# Mutating a minibinder against bacterial ribonuclease 3

The target was bacterial ribonuclease 3.

Target sequence: MTGQQAERVKTLEARLGASFPRPELALTALTHKSWINEHRSEGAQDNERLEFLGDAVINLAVGHRLMERFPQMKEGELTPLRARIVNEEGLSRIARRLGLGELLLLGRGEELSGGRDKHSLLANALEAVFAAVYLGEGLGPVMALVDRHFAEALEGVAQALSRQDYKTKLQESAQERLKLTPRYRTVSETGPDHEKIFEVQVLLGEEVYATATGRSKKDAEQMAARTALDEWHKRIEKPEAVISPASPSPKEDPPG

Starting binder: SISEEERARLEERLRELREELDGLMDEYFALIRNGASDEELDRNLRKFAAVLEAAEEIYERLQQ

Computed backbone of the complex, before any changes:
């Protein structure tokens, strides 16, 4: 392994937060098959074997963490939640944050076609890197890397699961205390079709209790319910305060 | 180098090992869901590791 290749592996170690007792595995994980096609005489191996292993290892590790964090998860819920995290887009996002693209060994054709920025190559390299960690140190260090680098994705799932509780909690409170069912009203939809932002109000009777936004109507409704529960608790704990409804948006989008 | 017949046989075996890995992963998750002991989980993980080693050996031969 050359000095430049060893430096590349040290950079990966620093960014990843792990060591490679077998640095040749780390180099293999960074080696795309296009490199091997142009450097056959050097006896190097590409990362395809490692990516296959890494796919299995990452899915198992992420699934394990999901089950530990959400023990109430129903049968059949794990696979779609795991797929929200372990997919080409999600893996490539993590790979970009680690700067894996600049560490890849690519053949000239692949380099010129923008291979360092391709979702598929980045995702595959990340899988291969995790496989190299697994083969070097076993599952324990892989779990630690999942905790470090998948933390945002895992938290996003946690927040999504928790948000589903807010509408139910508000319904139960409103029915018990007011004999009312919360109603939700979309007041605006802005942005391009693939990046829509929805603004939703929740109403108890005629009063608007909260307004919130989200990437879908369901997300915005959950956030509105969360905000309404917070306002509900404040009003109950401080009944002397006169609370006017929040000013509605001046937009005329609802009902249609 | 390996013959076309040997390559086909190795590719079929690799496909079988991939299916076995998927099955062991599903079993691992089922064990966690059912509150399995650490020993039961470790036994499943040892099978998982053995299948990964077998797949690695086949991949190395297919790279020739």
């Amino acid at each position: 392994m050359t000095g430049q290749q060893a430096e590349r592996v040290k950079t990966l170690e620093a960014r990843l937060g792990a060591s490679f007792p077998r640095p040749e595995l780390a180099l293999t994980a960074l080696t795309h098959k296009s490199w091997i096609n142009e450097h056959r005489s050097e006896g190097a191996q590409d990362n395809e074997r490692l990516e296959f292993l890494g796919d299995a290892v990452i899915n198992l590790a992420v699934g394990h963490r999901l089950m530990e964090r959400f023990p109430q998860m129903k049968e059949g819920e794990l696979t779609p939640l795991r797929a929200r995290i372990v997919n080409e887009e999600g893996l490539s996002r993590i790979a970009r944050r680690l700067g894996l693209g600049e560490l890849l060994l690519l053949g000239r054709g692949e380099e010129l076609s923008g291979g360092r920025d391709k979702h598929s190559l980045l995702a595959n390299a990340l899988e291969a890197v995790f496989a190299a960690v697994y083969l070097g140190e076993g599952l324990g260090p892989v779990m630690a890397l999942v905790d470090r680098h998948f933390a945002e994705a895992l938290e996003g799932v946690a927040q999504a699961l928790s948000r589903q509780d807010y509408k139910t909690k508000l319904q139960e409170s409103a029915q018990e205390r007011l004999k009312l069912t919360p109603r939700y009203r979309t007041v605006s939809e802005t942005g391009p079709d693939h990046e829509k932002i929805f603004e939703v109000q929740v109403l108890l009777g005629e009063e608007v209790y909260a307004t919130a936004t989200g990437r879908s109507k369901k997300d915005a409704e959950q956030m509105a319910a969360r905000t309404a529960l917070d306002e509900w608790h404040k009003r109950i704990e401080k009944p002397e305060a006169v609370i006017s409804p929040a000013s509605p948006s001046p937009k005329e989008d609802p009902p249609g | 180098s390996i013959s076309e017949e040997e390559r086909a046989r190795l590719e079929e075996r690799l496909r079988e090992l991939r299916e076995e890995l998927d099955g062991l992963m599903d079993e691992y998750f089922a064990l966690i869901r059912n509150g399995a002991s650490d020993e039961e989980l470790d036994r499943n993980l040892r099978k998982f590791a053995a299948v990964l080693e077998a797949a690695e050996e086949i991949y190395e031969r297919l790279q020739q």

All structures and binding outcomes here were computed, not measured.

## Step 1: F29R

Phe29, on the binder's first helix, lay against the target's Leu60, Gly63, Met67, Leu78 and Arg82. With arginine there, the design ranked far worse than the start, which remained the incumbent. The variant could not be placed reliably, probably because a positive charge suits neither this largely nonpolar patch nor nearby Arg82.

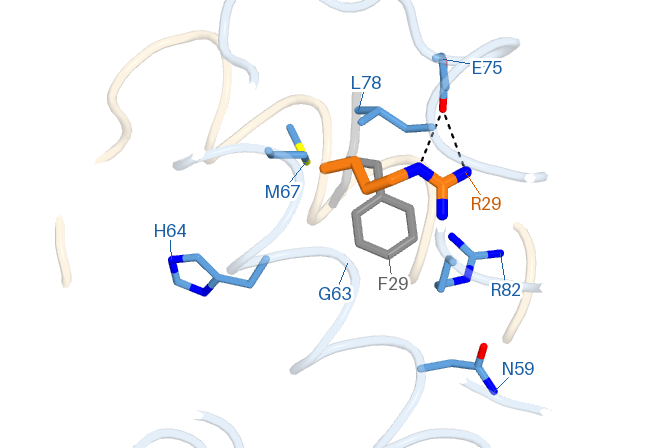
F29R, with the old side chain gray, the new one orange and target residues, including Met67, Leu78 and Arg82, blue. In every panel, a dashed line is a polar contact in that particular model; the description keeps to bonds found in a majority of the models.

## Step 2: R18F

Phenylalanine replaced the binder's Arg18, which rested on target Phe52 from helix 1. The mutation was predicted to impair binding and was dropped. No dependable complex emerged, so the contacts could not show why a potential aromatic partner for Phe52 did not help.

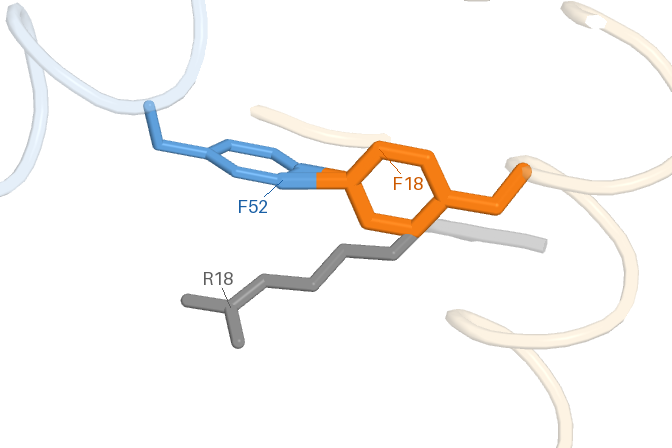
R18F beside target Phe52.

## Step 3: L52F

On helix 2, the binder's Leu52 touched target Leu53. Enlarging it to phenylalanine gave a design inferior by the score. Its placement was uncertain, though a rigid ring may have been too bulky for the space.

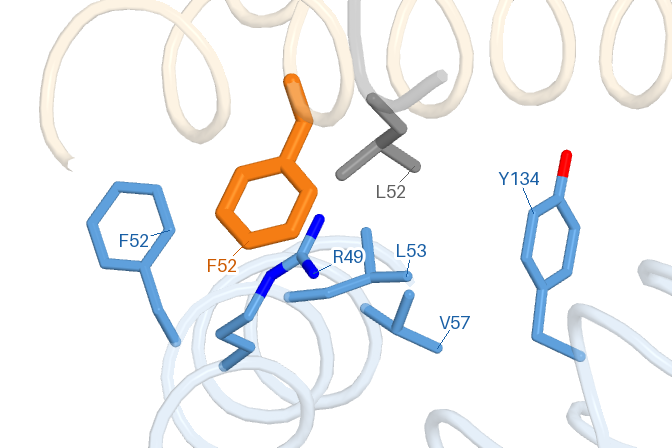
L52F among target Arg49, Phe52, Leu53, Val57 and Tyr134.

## Step 4: Y59N

Tyr59 on the binder's second helix, in contact with target Arg49 and Phe52, became asparagine. Predicted binding was essentially unchanged, and the incumbent stayed. Asn59 made no consistent contact, suggesting that the tyrosine had brought little net benefit in this design.

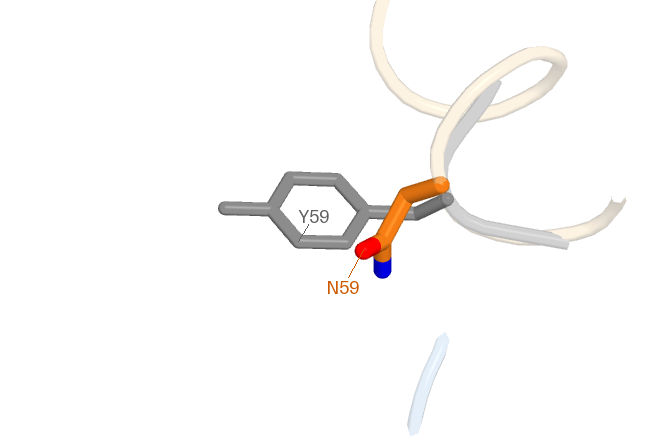
Y59N, with the old binder laid onto the new pose and no target residue near enough to draw.

## Step 5: I32N

The binder's Ile32, on helix 1, sat against target His64 and Met67. Changing it to asparagine reduced predicted binding. The model settled on no clear arrangement, perhaps because a polar amide covers methionine less well than a branched hydrocarbon does.

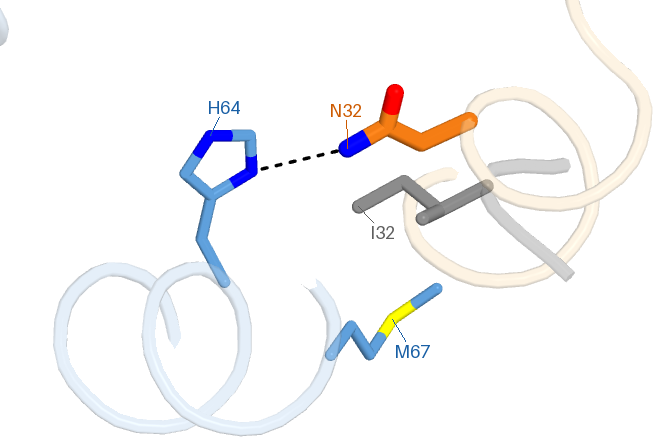
I32N next to target His64 and Met67.

## Step 6: F48M

Methionine took the place of Phe48, a helix 2 residue that covered target Ala56 and Leu60. The modelled interaction got weaker, and its geometry was unreliable. Both side chains are hydrophobic, so the ring's breadth and rigidity may have mattered.

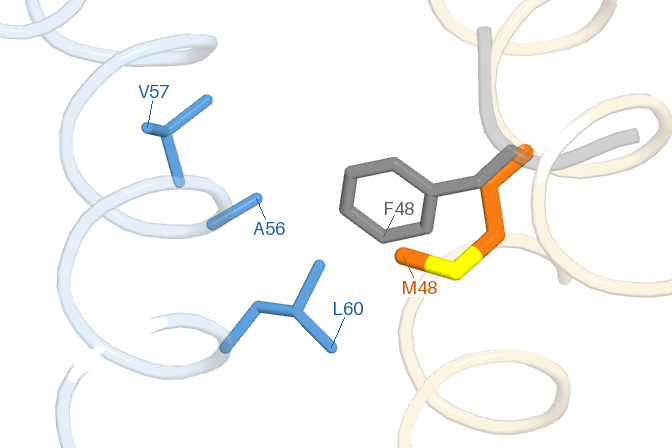
F48M with target Ala56, Val57 and Leu60.

## Step 7: E60F

Glu60, late in the binder's second helix, leaned on target Arg49 and formed a salt bridge with it. The phenylalanine variant ranked worse than the incumbent. Losing the charge pair is a plausible cause, although there was no trustworthy structure to check.

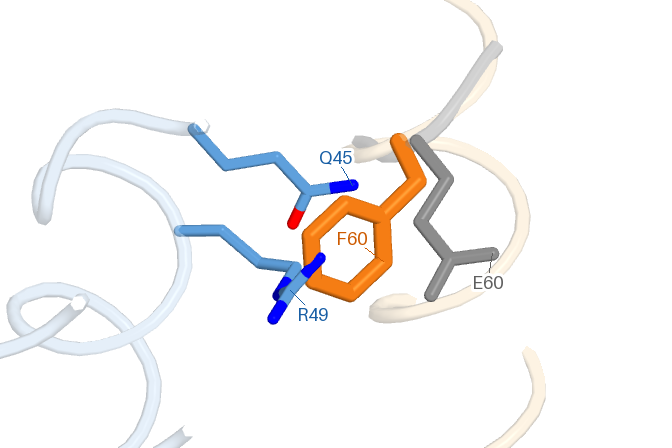
E60F laid onto the earlier design's pose, near target Gln45 and Arg49.

## Step 8: I32E

The binder's Ile32, the neighbour of target His64 and Met67, was changed to glutamate. This was predicted to impair binding, and the binding mode was left unresolved. As with asparagine, the likely cost was the loss of nonpolar packing.

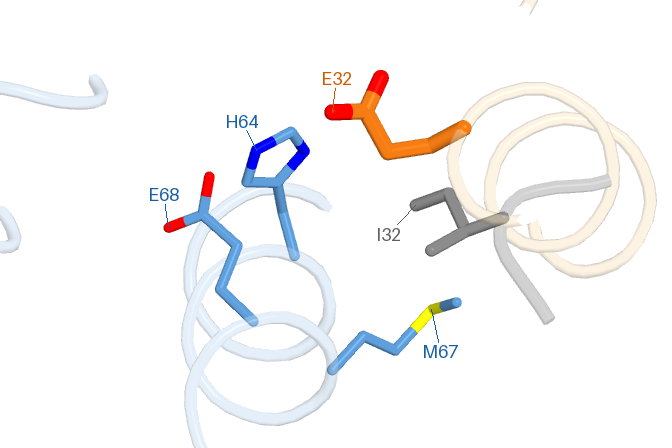
I32E near target His64, Met67 and Glu68.

## Step 9: F29I

Isoleucine replaced the binder's Phe29 in the patch around target Leu60, Met67 and Leu78. The result was far inferior by the score, with no convincing placement. Taken with F29R, this suggested that the site needs the size and shape of the ring as well as its hydrophobicity.

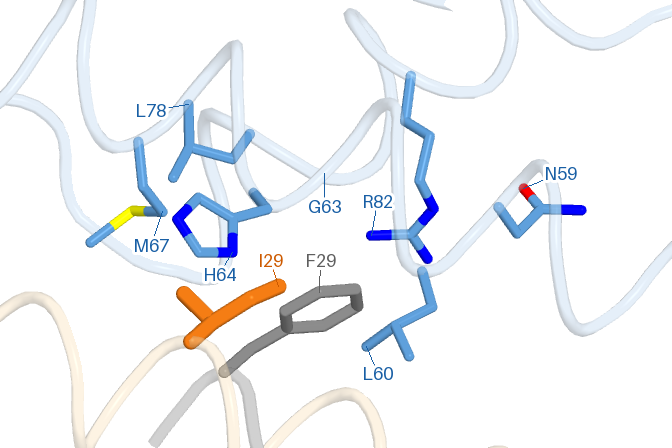
F29I among target Leu60, Gly63, Met67, Leu78 and Arg82.

## Step 10: L45F

Leu45 on binder helix 2, which touched only target Leu139, became phenylalanine. Predicted binding was greatly improved, and this design became the incumbent. Phe45 kept the Leu139 contact and also reached target Leu60 and Tyr134, while binder Leu52 picked up target Ala56. The larger side chain probably filled hydrophobic space that leucine had left open, with Tyr134 offering an aromatic partner.

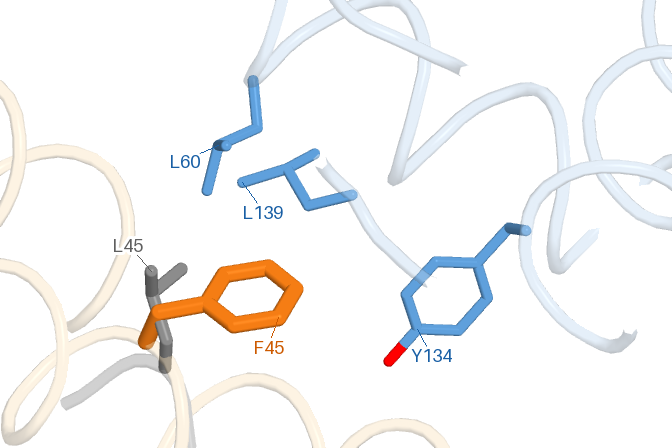
L45F with target Leu60, Tyr134 and Leu139.

## Step 11: R18I

With Phe45 carried forward, the binder's Arg18, lying on target Phe52, was mutated to isoleucine. The design ranked far worse. Ile18 still touched Phe52, but binder Leu52 traded target Phe52 and Ala56 for Tyr134, and binder Arg33 met target Glu75. Since both hydrophobic replacements at position 18 lost ground, arginine's charge or long reach may have been useful.

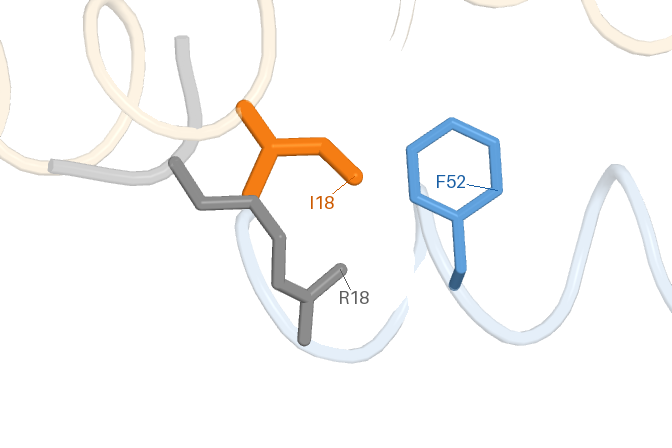
R18I beside target Phe52.

## Step 12: D26K

Asp26 on binder helix 1 had no lasting contact with the target. Reversing its charge with lysine made the modelled interaction much weaker. Lys26 only grazed target Glu75, without a salt bridge, and the contacts did not explain so large a loss.

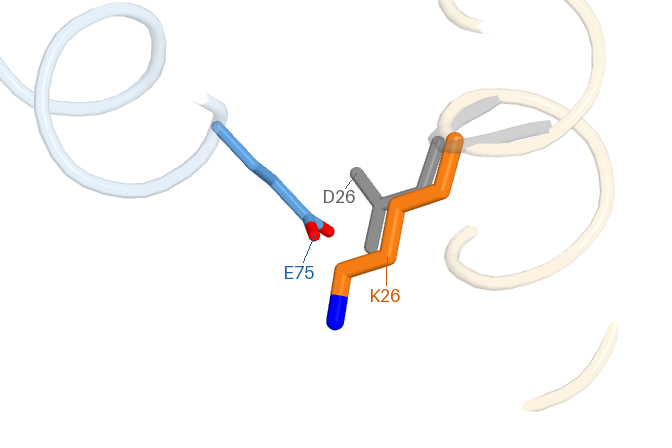
D26K near target Glu75.

## Step 13: Y28H

Histidine replaced Tyr28 on binder helix 1, which packed against target Leu60 and His64 and hydrogen-bonded to the latter. Predicted binding was sharply reduced. His28 retained both contacts and the hydrogen bond, so the cause was not evident, though a smaller, more polar ring may have shielded Leu60 less well.

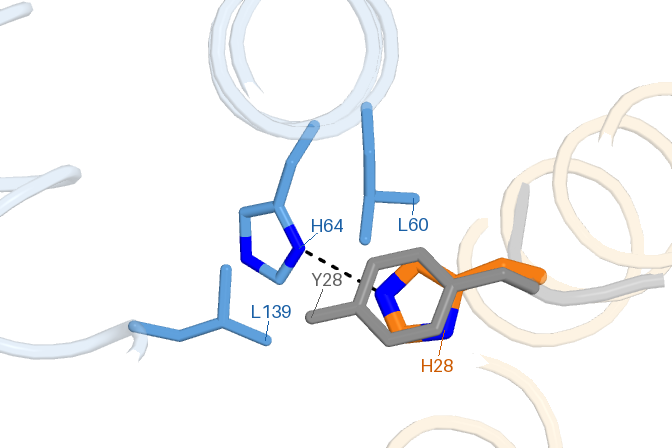
Y28H with target Leu60, His64 and Leu139.

## Step 14: A55G

The binder's Ala55, whose methyl group met target Phe52 from helix 2, became glycine. This variant was far inferior to the incumbent by the score. Gly55 hardly reached Phe52. The lost packing and glycine's tendency to loosen helices could both have contributed.

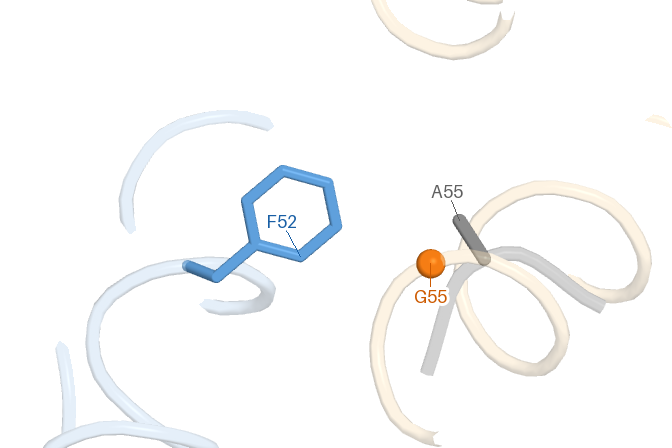
A55G beside target Phe52.

## Step 15: Y59F

This mutation removed the hydroxyl from binder Tyr59, which lay against target Arg49 and Phe52. It was predicted to improve binding and joined L45F in the incumbent.

Phe59 kept both partners. Elsewhere, binder Arg18 gained a salt bridge to target Asp55, and binder Leu21 gained contact with target Phe52. The binder's Leu52 exchanged target Phe52 and Ala56 for Tyr134, and its Glu56 stopped packing against target Arg49.

Perhaps the cost of partly burying the hydroxyl had offset the ring's benefit, which would also fit the neutral result of Y59N. The gain could equally have come through the small rearrangements nearby.

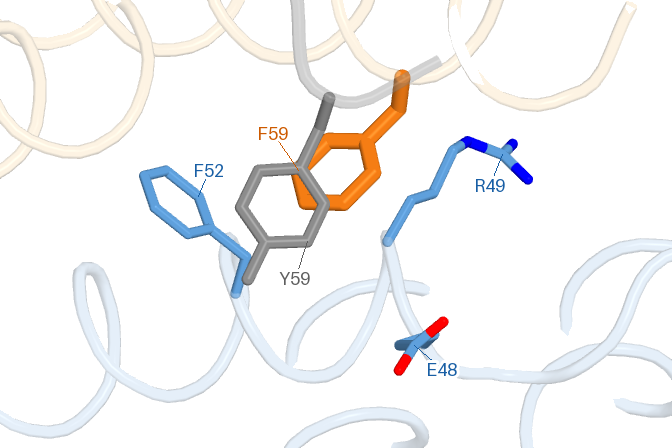
Y59F with target Glu48, Arg49 and Phe52.

## Step 16: M25I

Met25 on binder helix 1, which stretched across target Asn59 and Leu60, was changed to isoleucine. The modelled interaction became much weaker. Ile25 merely brushed target Ala56, Asn59 and Leu60, while binder Phe48 gained target Val57 and binder Glu56 lost target Leu53. The shorter, branched side chain probably lacked methionine's reach.

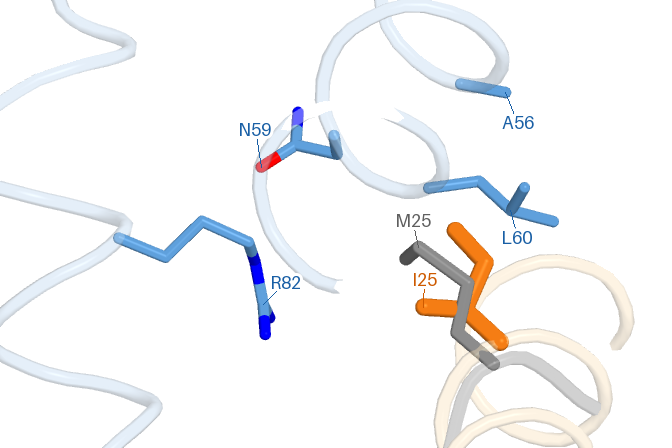
M25I among target Ala56, Asn59, Leu60 and Arg82.

## Step 17: Y28H

Binder Tyr28, still against target Leu60 and hydrogen-bonded to His64, again became histidine, now with both Phe45 and Phe59 present. The design ranked worse than the incumbent. His28 kept Leu60 and the hydrogen bond but no longer packed against His64. Both attempts suggested that tyrosine supplied more than a hydrogen bond.

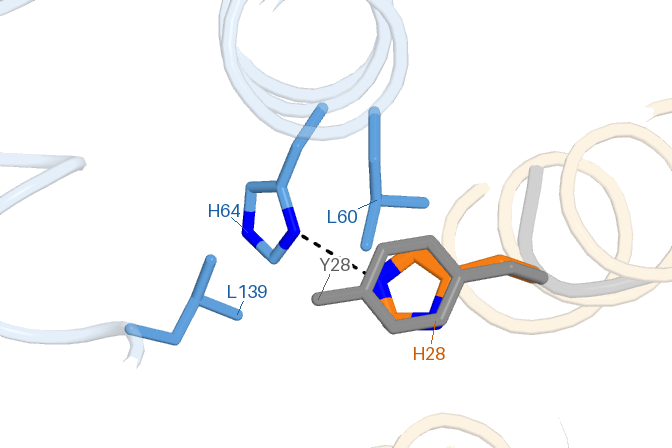
Y28H near target Leu60, His64 and Leu139.

## The final design and what the target wants

The best design carried L45F and Y59F. It ranked far better than the start, and its interface was predicted with confidence.

Final binder: SISEEERARLEERLRELREELDGLMDEYFALIRNGASDEELDRNFRKFAAVLEAAEEIFERLQQ

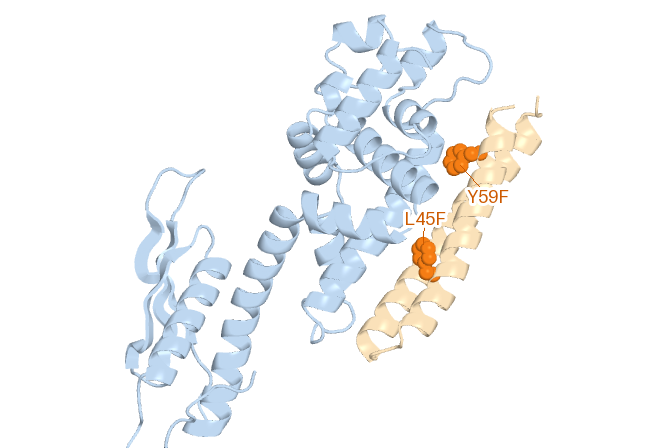
The final complex, with the target pale blue, the binder pale orange and the side chains changed by L45F and Y59F as orange spheres.

The predictions favored broad hydrophobic coverage of target Leu60 and its surroundings. On the binder, that meant phenylalanine at 29, 45 and 48, tyrosine at 28, a long, flexible methionine at 25 and a nonpolar isoleucine at 32. Smaller, more polar or charged replacements in this group all ranked worse.

Around target Phe52 and Arg49, they favored a binder with Arg18, able to pair with target Asp55, along with leucine at 52, alanine at 55 and a ring without a hydroxyl at 59. They argued against hydrophobic swaps at 18, extra bulk at 52 and glycine at 55. They also favored keeping the binder's Asp26 and Glu60 over lysine and phenylalanine respectively, although neither acid was among the final contacts.